# Substitutions in a nanobody designed against an archaeal thioredoxin

Target, thioredoxin from Candidatus Bathyarchaeota archaeon: MQPEYVTEVTSTNWSEIVLKSRLPVVVEFYTPACPYCKVLTPIFHRLSPEYMGRMVFVKIDASANGEIARGYGVMGVPTLRFFCAGRPIYEIVGLRSEQELREEFDKVLGIHKNCVTQSSPIYA

Starting nanobody (VHH): QVQLVESGGGLVQPGGRLRLSCAASGFTSSIDIMQWYRQSPGTERELVAAIAIRVEWTDYGDSVKGRFTISRDNAKTTVYLEMNSLKPEDTATYYCSALANMTQYWGRGTQVTVSS

Structure prediction before any mutation:
């Protein structure tokens, strides 16, 4: 099995991993039975190494962690939700191709450069 | 009107083979995923196989891996389930399902019976 750069989270470590991250975070909300998620999740995993050091990739089971999903208004899965300094900044709902996701991730990182700068330890 | 029409079911002896077909019509949104489910009386409906239409992806239930193959035609309007090495426990009503625009649609089902 290839090493994966996607971290599974639950309500118990959500704040530490997602909200307190120094980098932008992309979160996949999924459920185990979700057919679209079964297609998207492998794509999400394949893309994660391309963004190492620039964006943290996270996934969370929305059925097992319903309070988090409801709190962010996640109405369907799969949903990719982007966070910057603990604030949700963008979302993608439903299935996308690998190239479509790459373009979206690059766009989000391009628009939110200040999030990465604010997380830099020495100069902030 | 959205329709999913299954065909190819029937009675077959153990060790036999069948090919199920599912023809999709009337969809206004592009179909993202086509699936086969099955259900025996008194059990929950279970996934047998799934195929994505716009990306390369298939999935199979553990009990059918290596025996069943899902495929689609070039027009992507018909999906097939090749069922080999059939066993009595494969006896069920087989349902075609389609996912389009986050909505799941169901066919009426076709009966497969594996018996001596």
């Amino acid at each position: 099995m290839q090493p994966e750069y996607v971290t599974e989270v639950t309500s118990t470590n959500w704040s530490e991993i997602v909200l307190k991250s120094r980098l932008p975070v992309v979160v996949e909300f999924y459920t185990p039975a979700c057919p679209y998620c079964k297609v998207l999740t492998p794509i999400f995993h394949r893309l994660s190494p391309e963004y190492m050091g620039r964006m943290v990739f996270v996934k969370i089971d929305a059925s097992a962690n319903g309070e988090i999903a409801r709190g962010y208004g996640v109405m369907g899965v799969p949903t990719l939700r982007f966070f910057c300094a603990g604030r949700p900044i963008y979302e993608i709902v439903g299935l996308r191709s690998e190239q479509e996701l790459r373009e979206e991730f690059d766009k989000v990182l391009g628009i939110h450069k200040n999030c990465v700068t604010q997380s830099s330890p020495i100069y902030a | 009107q959205v329709q999913l029409v299954e065909s190819g079911g029937g009675l077959v002896q153990p060790g036999g083979r069948l090919r199920l077909s599912c023809a999709a019509s009337g969809f206004t949104s592009s179909i993202d995923i086509m699936q086969w489910y099955r259900q025996s009386p008194g059990t929950e409906r279970e996934l047998v196989a799934a195929i994505a239409i716009r990306v390369e992806w298939t999935d199979y239930g553990d009990s059918v891996k290596g025996r069943f193959t899902i495929s689609r035609d070039n027009a992507k309007t018909t999906v097939y389930l090749e069922m080999n090495s059939l066993k009595p426990e494969d006896t069920a009503t087989y349902y075609c399902s389609a996912l389009a625009n986050m909505t799941q649609y169901w066919g009426r089902g076709t009966q497969v019976t594996v018996s001596s």

The starting binder sits on a helical stretch of the target comprising P35, Y36, K38 and V39. Numbering is sequential along each chain and follows no antibody scheme. All structures and outcomes are computed, and none has been checked by experiment. Substitutions are always in the binder, and each variant is built on and compared with the incumbent, the best design so far.

## 1. I33L

I33, in CDR1, packs against target P35, Y36 and V39. The variant ranks worse, and its placement on the target is uncertain. Leucine is similarly hydrophobic but branches farther from the backbone, so shape probably matters in this setting.

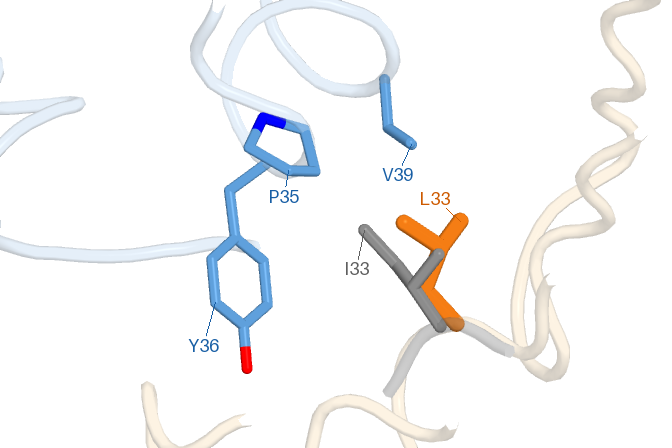
I33L beside target P35, Y36 and V39, with the old side chain gray, the new one orange and target residues blue. Here and below, any dashes link polar atoms that lie close in one sampled model; a bond that most other predictions lack is treated as absent in the text.

## 2. D32M/I33L/V55A/A100G

D32 (CDR1) packs and hydrogen-bonds with target Y36, next to I33's contacts. V55 (CDR2) only grazes V39, as A100 (CDR3) does Y36. Predicted binding is reduced, with no reliable pose. I33L was already unfavorable alone, and methionine cannot reproduce aspartate's polar contact.

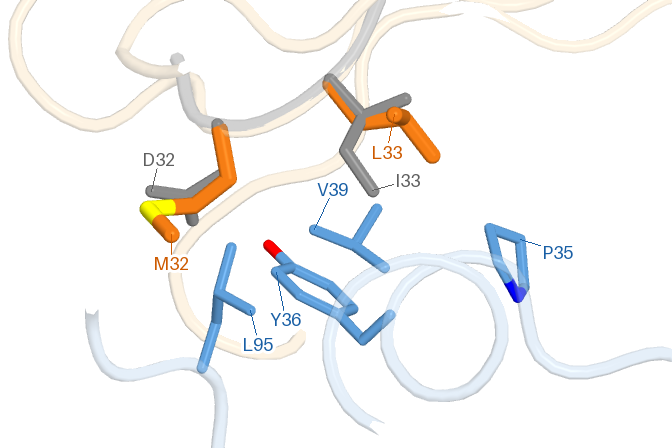
I33L and D32M, overlaid on the incumbent's pose, with target P35, Y36, V39 and L95.

## 3. I33T

This substitution again replaces the isoleucine lying against target P35, Y36 and V39. It scores below the incumbent and yields no dependable complex. Threonine keeps the beta branch but is smaller and polar, which may suit this nonpolar patch poorly.

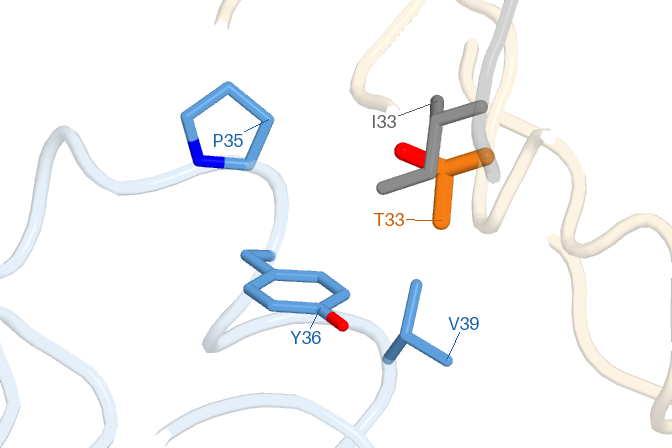
I33T with target P35, Y36 and V39.

## 4. D32G

Glycine removes the side chain at D32, a packing and hydrogen-bonding partner of target Y36. The variant comes out behind in the prediction, without a settled pose. This single change suggests that the aspartate matters, although added loop flexibility could also contribute.

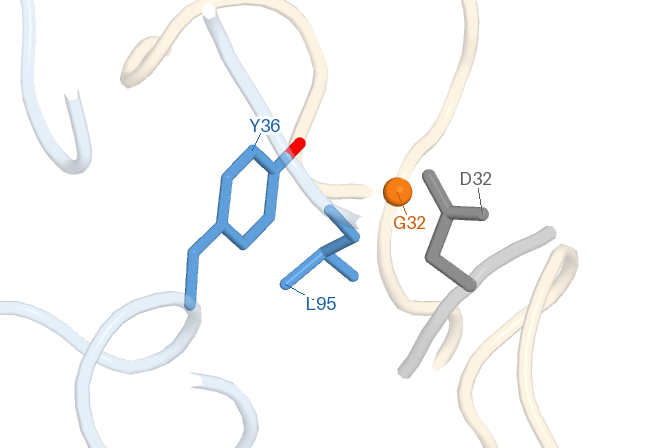
D32G with target Y36 and L95.

## 5. D59N/L99V/A100V/N101S

In CDR3, L99 packs against target P35 and Y36, while A100 and N101 skim Y36. D59 (CDR2) is marginally in contact with K38. The combination ranks worse and cannot be placed reliably. Shortening L99, the only substantial contact of the four, is a plausible cause.

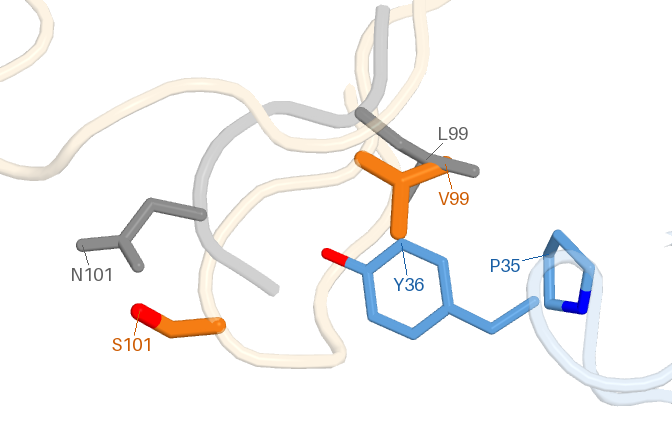
L99V and N101S with target P35 and Y36.

## 6. D32K/A52D/D59Y/L99R

D32 and L99 both engage target Y36, A52 (CDR2) rests on V39, and D59 brushes K38. Predicted binding is reduced, and the pose is unresolved. Reversing one charge and introducing two at nonpolar contacts may all be costly.

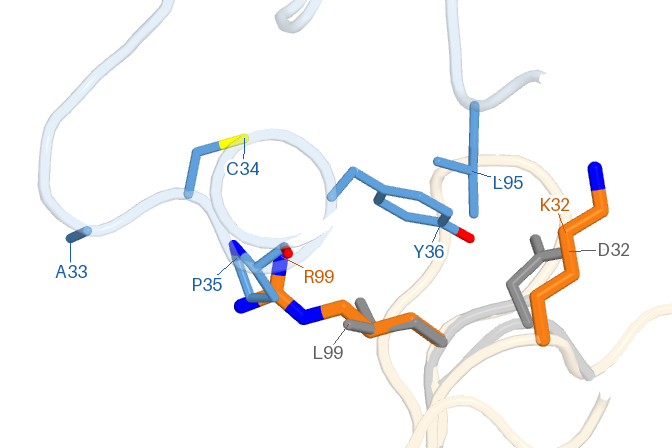
L99R and D32K, overlaid on the incumbent's pose, with target A33, C34, P35, Y36 and L95.

## 7. W57Y

W57 (CDR2) packs against target K38 and V39 and hydrogen-bonds to the K38 backbone. The variant ranks about level, so the starting design remains the incumbent. Y57 keeps the packing but loses the hydrogen bond, while the binder's L99 backbone gains one to Y36. Either aromatic ring seems adequate here.

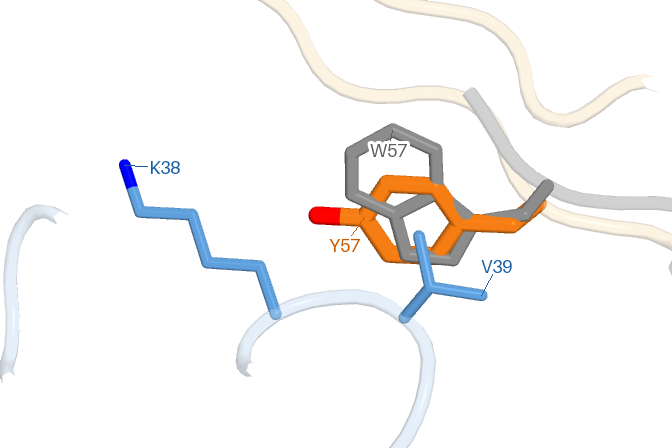
W57Y with target K38 and V39.

## 8. I33M/A100V

I33 covers target P35, Y36 and V39, whereas A100 hardly reaches Y36. The pair scores below the incumbent, with no clear binding mode. A third replacement of I33 thus fares poorly in this background, though A100V may share responsibility.

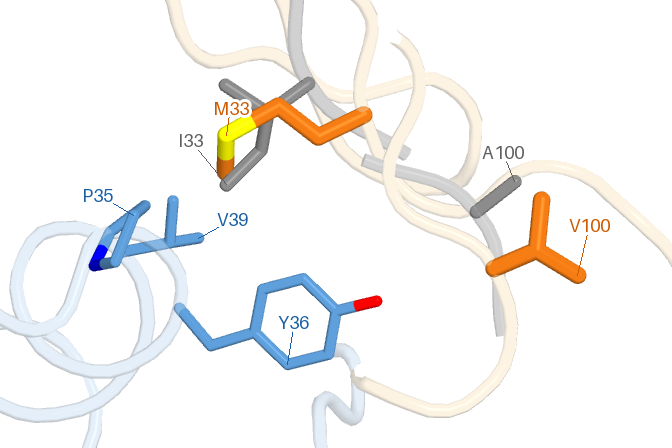
I33M and A100V with target P35, Y36 and V39.

## 9. A52W

The methyl group of A52 touches only target V39. With tryptophan, predicted binding is improved, and this variant becomes the incumbent.

W52 keeps V39 and reaches helical I43 and the target loop L95, R96 and S97. The large side chain probably helps by covering surface that alanine cannot reach. Other contacts shift too: binder I33 trades Y36 for L95, M102 stops packing on Y36, Q104 meets P35, and the L99 backbone hydrogen-bonds to Y36.

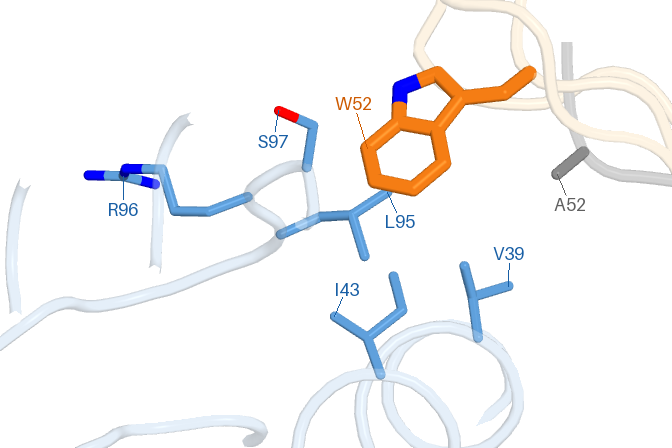
A52W with target V39, I43, L95, R96 and S97.

## 10. V55A/M102F

V55 now lies at the edge of target S97. M102 (CDR3) packs against V77 and G94, and its backbone hydrogen-bonds to Y36. The variant ranks far worse and lacks a trustworthy pose. A rigid ring may fit this arrangement poorly, or V55 may matter more than its slight contact implies.

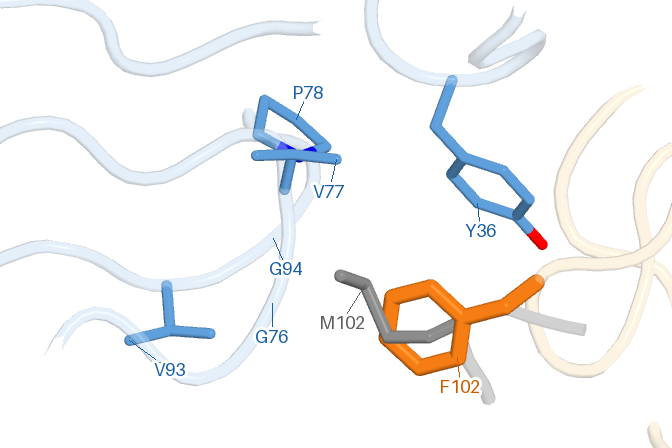
M102F with target Y36, G76, V77, P78, V93 and G94.

## 11. I33M/W52I/L99V/N101D

I33 touches target V39 and L95, and W52 spans V39, I43 and L95–S97. L99 packs on P35 and Y36, while N101 grazes Y36. The result falls far behind in the prediction, with its placement undetermined. Three packing residues change together, and the shorter side chains at 52 and 99 may leave gaps.

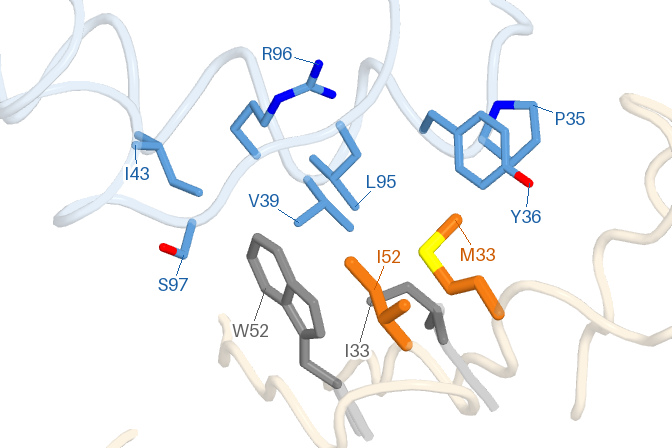
W52I and I33M with target P35, Y36, V39, I43, L95, R96 and S97.

## 12. V55A/Q104E

V55 lightly touches target S97, and Q104 (CDR3) packs against P35. Predicted binding is sharply reduced, and no credible pose emerges. These modest contacts do not explain so large a loss. V55A is shared with variants 2 and 10 but is never isolated.

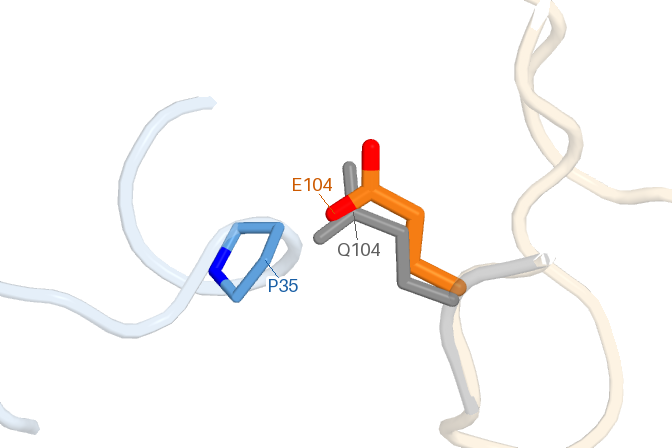
Q104E, overlaid on the incumbent's pose, with target P35.

## 13. W52T/W57L/L99I/Q104M

W52 bridges the target's helix and L95–S97 loop, and W57 rests on V39. L99 and Q104 both meet P35, with L99 also engaging Y36. This variant scores far below the incumbent and is not positioned reliably. Replacing both tryptophans with smaller residues probably sacrifices considerable packing.

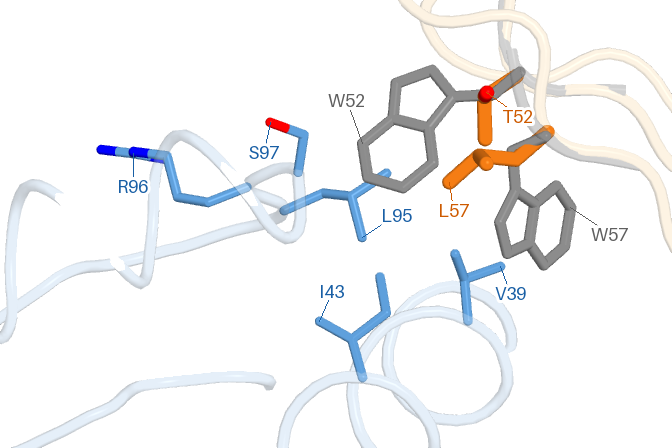
W52T and W57L, overlaid on the incumbent's pose, with target V39, I43, L95, R96 and S97.

## 14. W52Y/R54Y/L99D/T103V

Alongside W52's broad packing, R54 (CDR2) forms a salt bridge with target E100. L99 lies against P35 and Y36, and T103 (CDR3) skims Y36. The set ranks far worse, leaving the pose in doubt. It removes the salt bridge and puts a charge at a hydrophobic contact, so tyrosine at 52 cannot be judged separately.

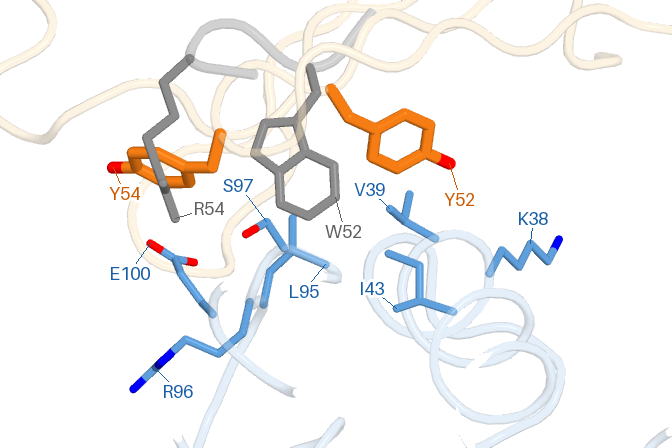
W52Y and R54Y, overlaid on the incumbent's pose, with target K38, V39, I43, L95, R96, S97 and E100.

## 15. W52M/Q104E

W52 contacts target V39, I43 and L95–S97, and Q104 contacts P35. The variant comes out far ahead in the prediction, and both substitutions are carried forward.

M52 keeps only the L95–S97 loop, while binder W57 gains packing on I43 and S97 and a hydrogen bond to E98. E104 still meets P35. Binder R54 loses its salt bridge, and M102 leaves V77 and G94. Slim, flexible methionine may make room for W57, but neither substitution is tested alone.

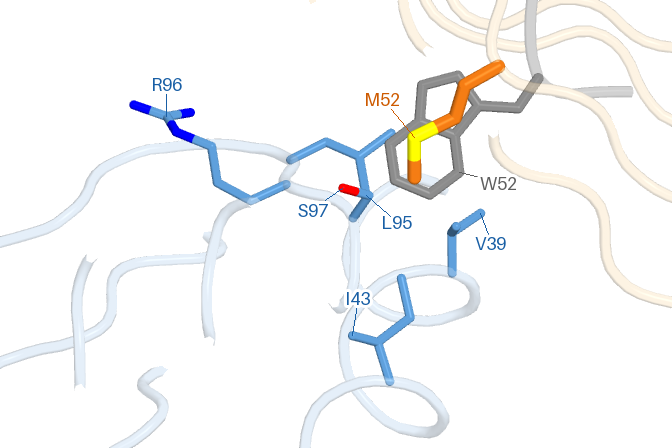
W52M with target V39, I43, L95, R96 and S97.

## 16. E104Y

E104 packs against target P35. Tyrosine scores far below it, and the complex is no longer well defined. Although aromatic rings often pack well on proline, this one may be too bulky, or the lost charge may matter.

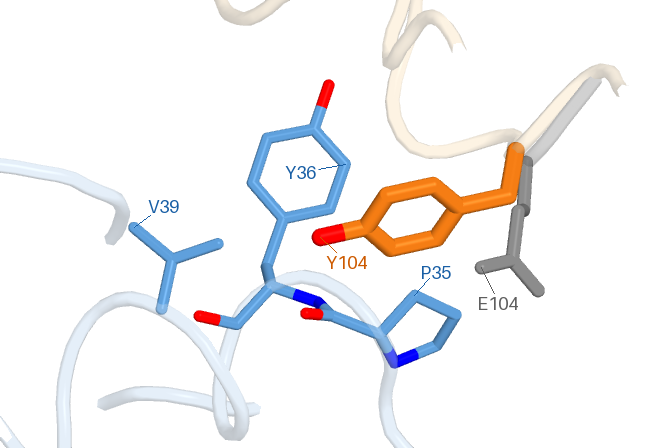
E104Y, overlaid on the incumbent's pose, with target P35, Y36 and V39.

## 17. D32E/D59F/L99K/N101M

D32 and the backbones of L99 and N101 hydrogen-bond to target Y36. L99 also packs on P35 and Y36, and D59 now forms a salt bridge with R46. Predicted binding is greatly reduced, with no convincing pose. The lost salt bridge, longer acid and charge at 99 are all possible causes.

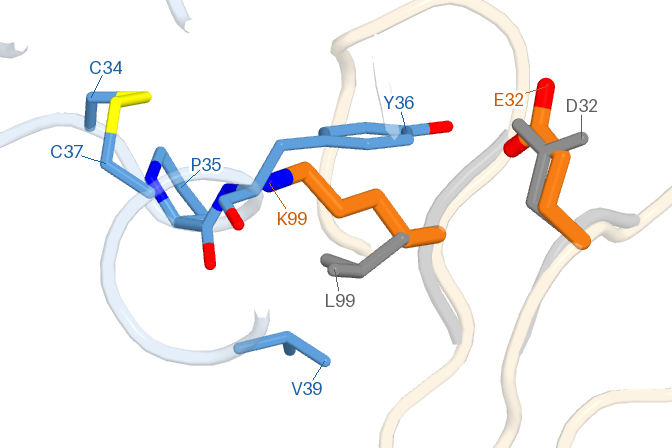
D32E and L99K, overlaid on the incumbent's pose, with target C34, P35, Y36, C37 and V39.

## 18. I33L/A100V/M102F/T103Y

I33 packs against target V39 and L95. The A100 and M102 backbones hydrogen-bond to Y36, which T103 only brushes. The variant ranks better and becomes the incumbent.

L33, V100 and Y103 keep their predecessors' contacts. F102 retains the backbone bond and adds packing on target V77, V93 and G94, a plausible but unisolated source of the gain. I33L, A100V and M102F all appeared in earlier unfavorable variants, so their effects may depend on the surrounding residues.

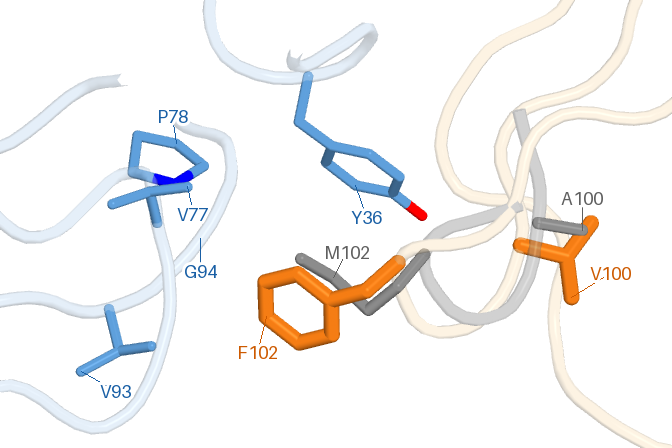
M102F and A100V with target Y36, V77, P78, V93 and G94.

## Final design and what the predictions favor

Variant 18 is the best overall: QVQLVESGGGLVQPGGRLRLSCAASGFTSSIDLMQWYRQSPGTERELVAAIMIRVEWTDYGDSVKGRFTISRDNAKTTVYLEMNSLKPEDTATYYCSALVNFYEYWGRGTQVTVSS

It differs from the start by I33L/A52M/A100V/M102F/T103Y/Q104E and ranks far better, with a moderately confident predicted interface.

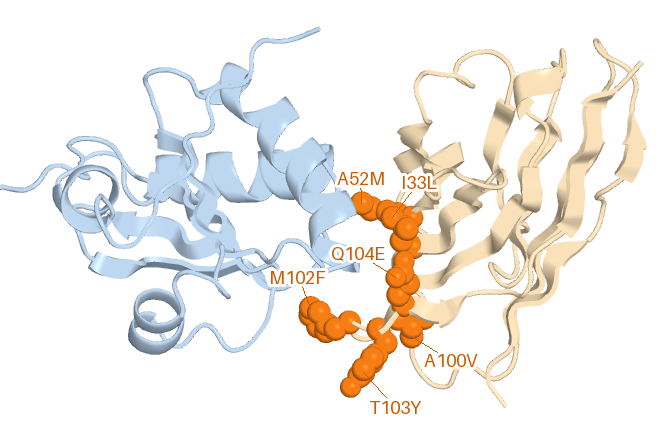
The final complex, with the target pale blue, the binder pale orange and side chains that differ from the start as orange spheres.

The predictions favor a binder that surrounds target Y36, using aspartate at 32, leucine at 99 and backbone hydrogen bonds from CDR3 residues 99–102. Position 33 suits a branched hydrophobic side chain against V39 and L95, with leucine appearing only in an already remodelled interface.

They also favor extending beyond that helix. In the best design, methionine at 52 covers target L95–S97, tryptophan at 57 packs on V39, I43 and S97 and hydrogen-bonds to E98, and phenylalanine at 102 covers V77, V93 and G94. At the margins, binder V55 meets target E100, and binder E104 meets P35.

The clearest changes to avoid are glycine at 32, threonine at 33 and tyrosine at 104, each unfavorable alone. Every variant that replaces L99 or includes V55A also ranks worse, although always alongside other substitutions.